Scientist: The target is the acyl-CoA thioester hydrolase YbgC: MSKMLFRWPIRVYYEDTDASGVVYHARYLFFYERARTEMLREKGYNQQYMLDKQVGFVVSRMTIDYRKPAKLDDQLVVESEIMSIRGASLTFIQRIVDCKGLVISNAECLVVCVNSSQMKPIALPKSIVAEFK

The starting nanobody, numbered sequentially along its chain, is: QVQLVETGGGLVQPGGSLRLSCTASGFTFKDYTTTWYRQAPGKQRELVAVIFAGDGRTNYTDSVRGRFTISRDNTKNMVYLQMNSLKPEDTAVYYCNVGVRESWGQGTQVTVSS

Predicted complex (target, then binder):
Amino acid sequence: MSKMLFRWPIRVYYEDTDASGVVYHARYLFFYERARTEMLREKGYNQQYMLDKQVGFVVSRMTIDYRKPAKLDDQLVVESEIMSIRGASLTFIQRIVDCKGLVISNAECLVVCVNSSQMKPIALPKSIVAEFK
Amino acid sequence: QVQLVETGGGLVQPGGSLRLSCTASGFTFKDYTTTWYRQAPGKQRELVAVIFAGDGRTNYTDSVRGRFTISRDNTKNMVYLQMNSLKPEDTAVYYCNVGVRESWGQGTQVTVSS
Repeated sequence: MSKMLFRWPIRVYYEDTDASGVVYHARYLFFYERARTEMLREKGYNQQYMLDKQVGFVVSRMTIDYRKPAKLDDQLVVESEIMSIRGASLTFIQRIVDCKGLVISNAECLVVCVNSSQMKPIALPKSIVAEFK
Repeated sequence: QVQLVETGGGLVQPGGSLRLSCTASGFTFKDYTTTWYRQAPGKQRELVAVIFAGDGRTNYTDSVRGRFTISRDNTKNMVYLQMNSLKPEDTAVYYCNVGVRESWGQGTQVTVSS
């Protein structure tokens, strides 16, 4: 099982920016979430499959540092790795970088696997544990 | 161009300690999130520890938490991995990287055996 860095490209669009032309801080949450979604999709856990199995992933905690502003039309990369896997949870380490790898933002994200109908924690599917250990 | 050099590996008995160093040219570690990886023979490269750009927050995989410490010296522009209480399963080639997957150094061999 590889724990190699997952990279997902993002372009900053007008809708992401505030009146000053820089990315509004809340939009970084969406960039990070898209990357986690695509990382799981690459391993076969697309949104339809998870709906059919009533498996969801919810963010329990997220810490974000904003180091440099991103601007309209920037081409960025969200880099994601799983640092730890425990029972029902995954800890992601993530960062947003420019084309040279210079860090724009850092994040740590604790995600809990839940039964989506009851919103109660459940053990991570064994197939996810196998793919990321 | 980013160039990374890992040093400090060697042969050590179980329970021993080593300190690995990562040096770089062409950038300042403070501006990059640095990750240590390791690769045992016949296995895929795996994440060990991370130190984030800027404030230097750290995180670790469960297998090394409490035994390994990643740190950064901004004055010397170096990143370290202090490895204590070493176990045979820590035997691997260790690499540091700043997110550029194509720019891996040669790594440094750590061998833990009695």

Colleague: All structures and outcomes here are computed predictions, untested by experiment.

Scientist: What does Y32R+N59R do? The binder's Tyr32, in CDR1, rests against target Gly101 and Leu102, while its Asn59, in CDR2, touches target Met83 and hydrogen-bonds to Glu108.

Colleague: The variant ranks lower, so the starting design remains the template for further changes. The model cannot place it reliably. Long arginines may fit poorly, but either replacement could be responsible.

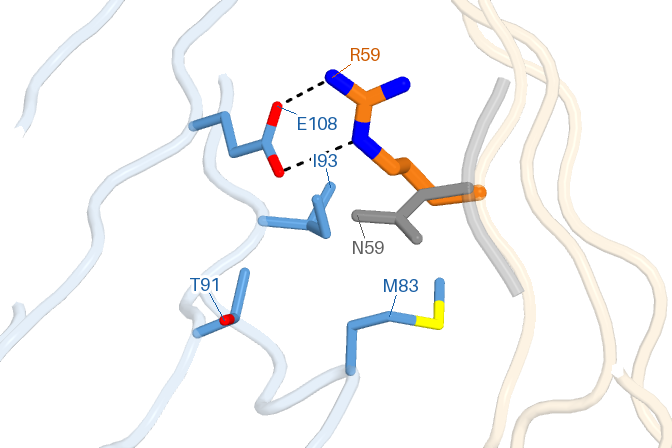
N59R is shown with the old side chain gray, the new one orange, and target Met83, Thr91, Ile93 and Glu108 blue. In every panel, a dashed line is a polar contact in that particular model; only those that persist from model to model count as bonds in the text.

Scientist: And R101L, in CDR3? That arginine only grazes target Leu5 and Arg7.

Colleague: The calculation favors it, and it becomes the template. Leucine makes no consistent contact, so the benefit may come from removing a positive charge near the target's Arg7.

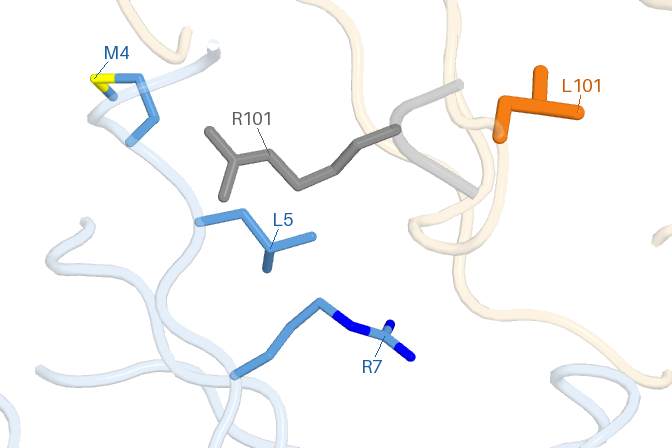
R101L appears beside target Met4, Leu5 and Arg7.

Scientist: What about K30F+V100A? Binder Lys30 brushes target Arg67, and binder Val100 lies against target Gly101.

Colleague: This pair ranks higher, and both replacements are kept. The phenylalanine still just brushes Arg67, while the alanine lightly touches target Leu5, Arg7 and Glu79. Such faint contacts neither explain the gain nor reveal which replacement supplies it.

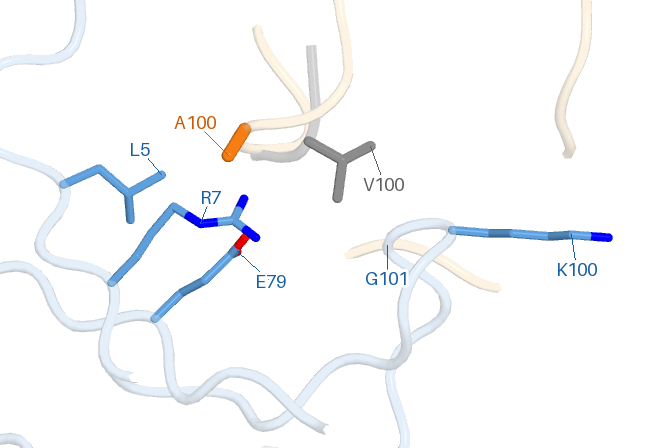
V100A is drawn with target Leu5, Arg7, Glu79 and Gly101.

Scientist: F30K+F52M restores that lysine near target Arg67 and changes the binder's Phe52, which sits on target Ile93, Asn106 and Glu108. How does it fare?

Colleague: It is disfavored, and the template stands. Lysine hardly reaches Arg67. Methionine keeps Ile93 and Asn106 but leaves Glu108, which also loses its salt bridge to binder Arg57. The cost could come from either position.

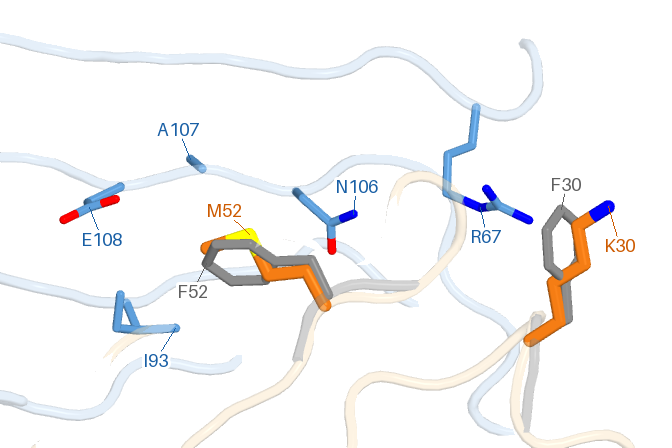
F30K+F52M is shown with target Arg67, Ile93, Asn106 and Glu108.

Scientist: How about T35L+D55G? Binder Thr35 scarcely touches target Glu81, and binder Asp55 lies close to target Asp65.

Colleague: By the model, this variant is more likely to bind, and it becomes the template. The leucine skims target Glu81, Ile93 and Arg95, and the glycine grazes Arg67. Binder Tyr37 gains packing against Glu81, and binder Arg57 gains a salt bridge to Asp65. Relieving repulsion between the aspartates plausibly helps, though the leucine may contribute too.

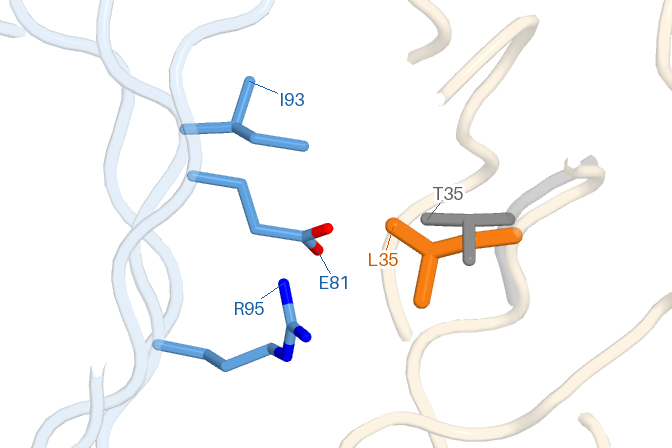
T35L appears with target Glu81, Ile93 and Arg95.

Scientist: What happens with F29L+F52M? Binder Phe29 has no lasting target contact, while Phe52 covers target Ile93, Asn106 and Glu108.

Colleague: The ranking is about level, so neither is adopted. Leucine finds no steady partner, and Glu108 again loses both its contact with position 52 and its bridge to binder Arg57. Those losses seem tolerable here, which hints that F30K contributes to the earlier drop.

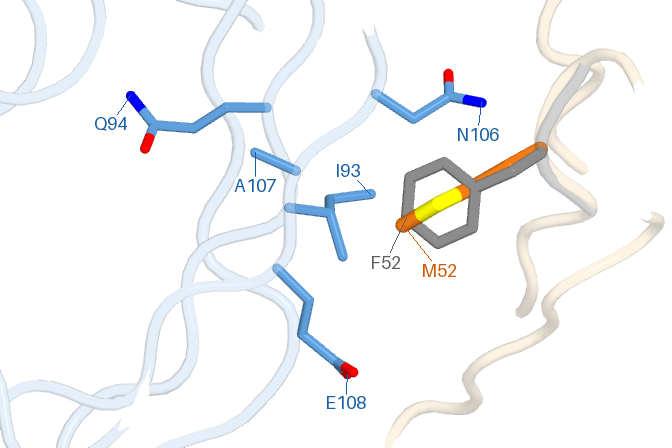
F52M is drawn near target Ile93, Asn106 and Glu108.

Scientist: And G55K+L101F? Binder Gly55 just reaches target Arg67, and Leu101 has no regular partner.

Colleague: The calculation has no real preference, leaving the template unchanged. Lysine only grazes Arg67, and phenylalanine makes no stable contact. Both positions probably have room for different side chains.

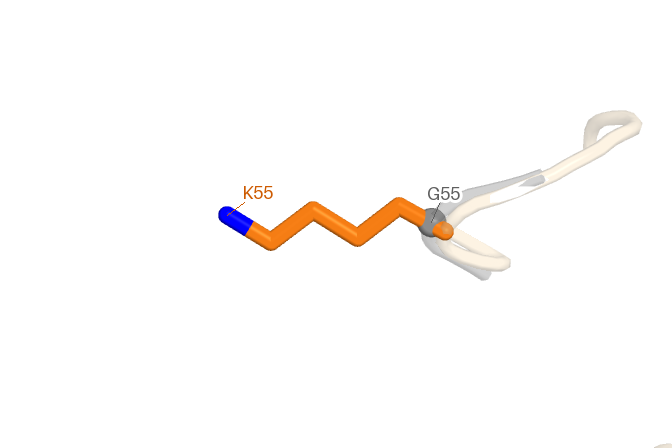
G55K is shown with no target residue close enough to draw.

Scientist: Consider N59D+G99E. Binder Asn59 meets target Met83 and Glu108, while Gly99, in CDR3, lightly touches target Leu5, Glu79 and Arg95.

Colleague: That ranks far lower and is dropped. No dependable binding arrangement emerges. Each replacement would put a negative charge near a target glutamate, so repulsion is a reasonable guess at either site.

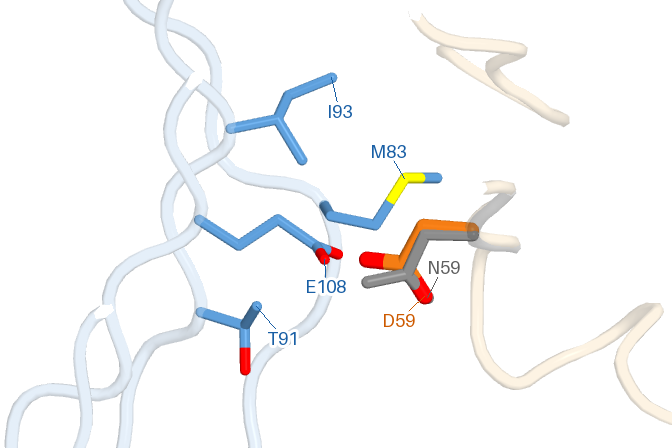
N59D is laid onto the template's pose beside target Met83, Thr91, Ile93 and Glu108.

Scientist: What of A53V+G99Y? Binder Ala53 nestles against target Arg67 and Val103, with a backbone hydrogen bond to Asn106. Gly99 has those same light contacts.

Colleague: The calculation strongly disfavors it, so the template stays. The model settles on no trustworthy pose. Both replacements enlarge small residues close to the target, and either might cause crowding.

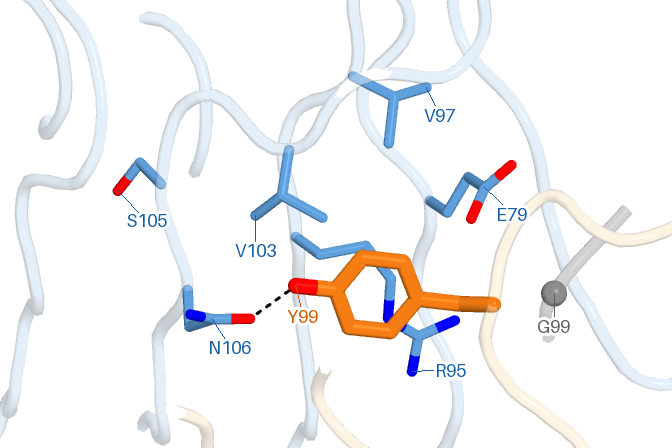
G99Y appears with target Glu79, Arg95, Val103 and Asn106.

Scientist: How does L35Y do alone? The leucine skims target Glu81, Ile93 and Arg95.

Colleague: It is much less likely to bind, by the model, and leucine stays. Tyrosine lies against target Arg95 and hydrogen-bonds to it and Asn106, but the binder shifts. Despite some new contacts elsewhere, binder Asp31 loses its salt bridge to target Arg67, its packing against Leu102 and its backbone hydrogen bond with Val103. The larger ring seems to gain its bonds by displacing a more valuable arrangement.

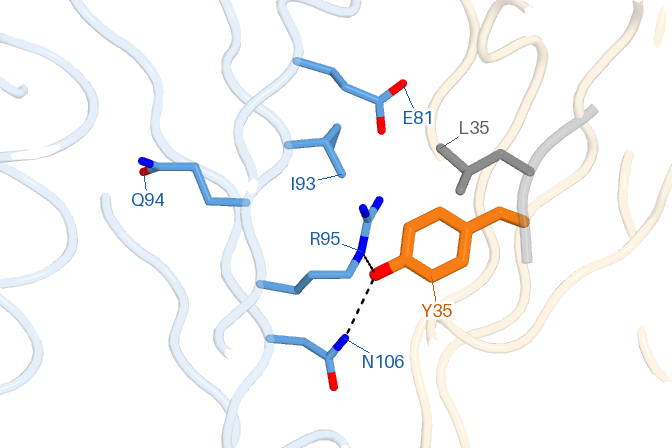
L35Y is shown among target Glu81, Ile93, Arg95 and Asn106.

Scientist: F52Y adds a hydroxyl to the ring resting on target Ile93, Asn106 and Glu108. What follows?

Colleague: It ranks lower and is not kept. Tyrosine retains Ile93 and Asn106 and hydrogen-bonds to Glu108, while binder Arg57 loses its bridge to that glutamate. The methionine variant loses the same bridge without clear cost on this template, so accommodating a polar hydroxyl may be part of the penalty.

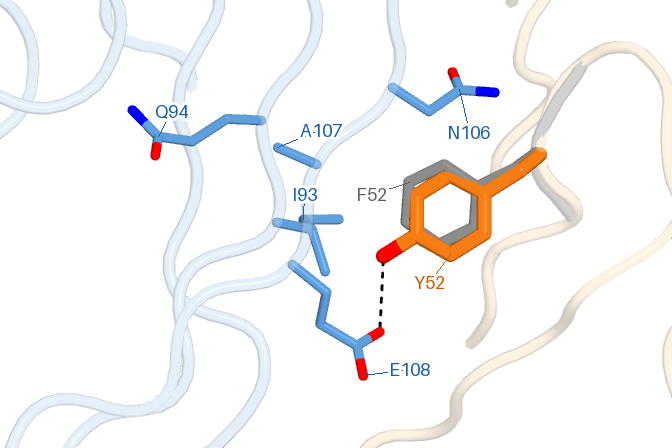
F52Y is drawn with target Ile93, Asn106 and Glu108.

Scientist: And N59F, replacing the asparagine that touches target Met83 and hydrogen-bonds to Glu108?

Colleague: It is heavily disfavored, so asparagine remains. The model gives no reliable placement. Phenylalanine cannot supply that hydrogen bond and may be too bulky. Together with the arginine and aspartate variants, this suggests a preference for a compact, neutral, polar residue.

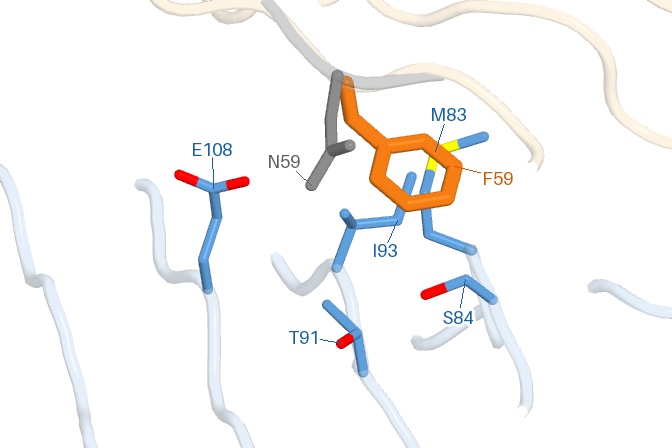
N59F is overlaid on the template's pose near target Met83, Thr91, Ile93 and Glu108.

Scientist: What about F30S+F52Y? Binder Phe30 brushes target Arg67, and Phe52 contacts target Ile93, Asn106 and Glu108.

Colleague: This ranks far below the template and is set aside. Serine still brushes Arg67, tyrosine rests on Ile93 and Asn106, and binder Arg45 and Trp104 pick up target Met4. The drop exceeds that of F52Y alone, suggesting that Phe30 matters, although its target contacts do not show why.

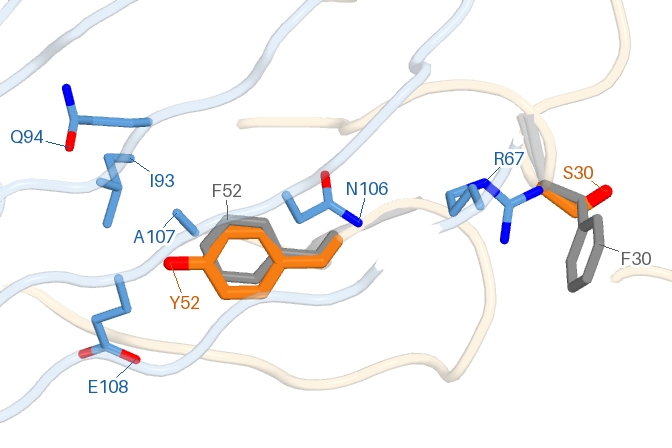
F30S+F52Y appears with target Arg67, Ile93, Asn106 and Glu108.

Scientist: How does R57Q+L101T fare? Binder Arg57 forms salt bridges with target Asp65 and Glu108, while Leu101 has no steady contact.

Colleague: The model makes it far less likely to bind, and the template holds. Glutamine offers only a hydrogen bond to Glu108, threonine finds no lasting partner, and binder Leu47 loses target Ile93. Losing both salt bridges is the likeliest cause, though the pair does not isolate it.

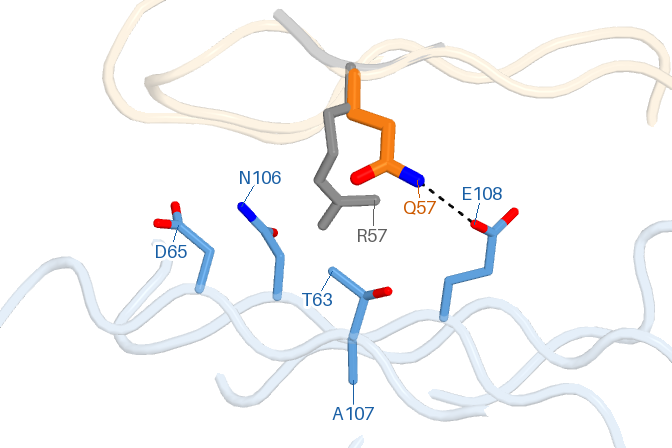
R57Q is shown near target Thr63, Asp65 and Glu108.

Scientist: And F29L by itself, where the phenylalanine makes no consistent target contact?

Colleague: It ranks about the same, and the template is retained. Leucine makes no consistent contact either, so both hydrophobic residues appear acceptable.

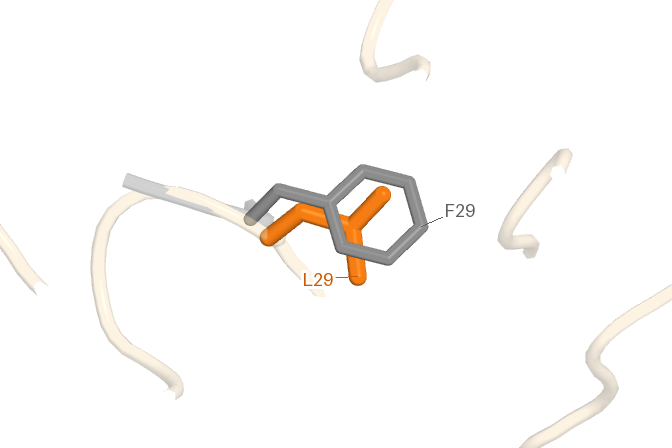
F29L is drawn without target residues, since none is close enough.

Scientist: Which design is best overall?

Colleague: The one carrying K30F+T35L+D55G+V100A+R101L, which ranks far higher than the start and has a confidently predicted interface: QVQLVETGGGLVQPGGSLRLSCTASGFTFFDYTTLWYRQAPGKQRELVAVIFAGGGRTNYTDSVRGRFTISRDNTKNMVYLQMNSLKPEDTAVYYCNVGALESWGQGTQVTVSS

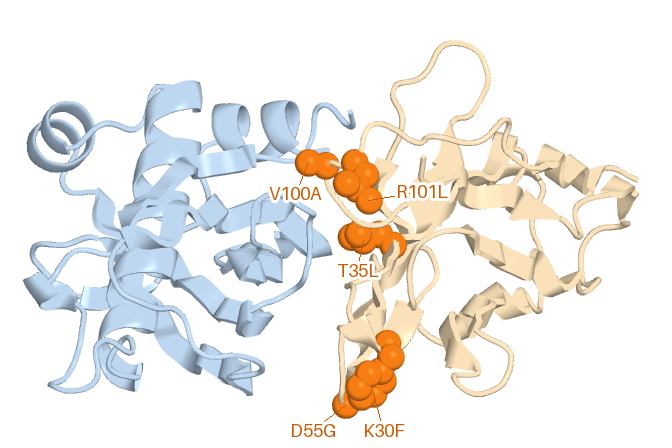
The whole complex shows the target in pale blue, the binder in pale orange, and side chains that differ from the start as orange spheres.

Scientist: So what does this target want from a binder?

Colleague: The predictions favor CDR1 and CDR2 fitting closely against its strands and adjoining loops. In CDR2, that means a small Ala53, a nonpolar Phe52 on target Ile93, a positive Arg57 bridging target Asp65 and Glu108, and a neutral Asn59 hydrogen-bonding to that same glutamate. In CDR1, acidic Asp31 pairs with target Arg67, aromatic Tyr32 covers target Gly101 and Leu102, and Thr33 hydrogen-bonds to target Asn106.

The framework contributes too, although no variant probes it. Binder Tyr37 hydrogen-bonds to target Glu81, Leu47 lies on target Met83 and Ile93, and Asp62 pairs with target Arg86.

At the edges, the predictions favor keeping binder Phe30 and removing like charges, namely an acid at binder position 55 and arginine at 101. They argue against tyrosine at 35 or 52 and phenylalanine at 59. With less certainty, because the replacements come in pairs, they also discourage charge at 59 and larger residues at 53 or 99.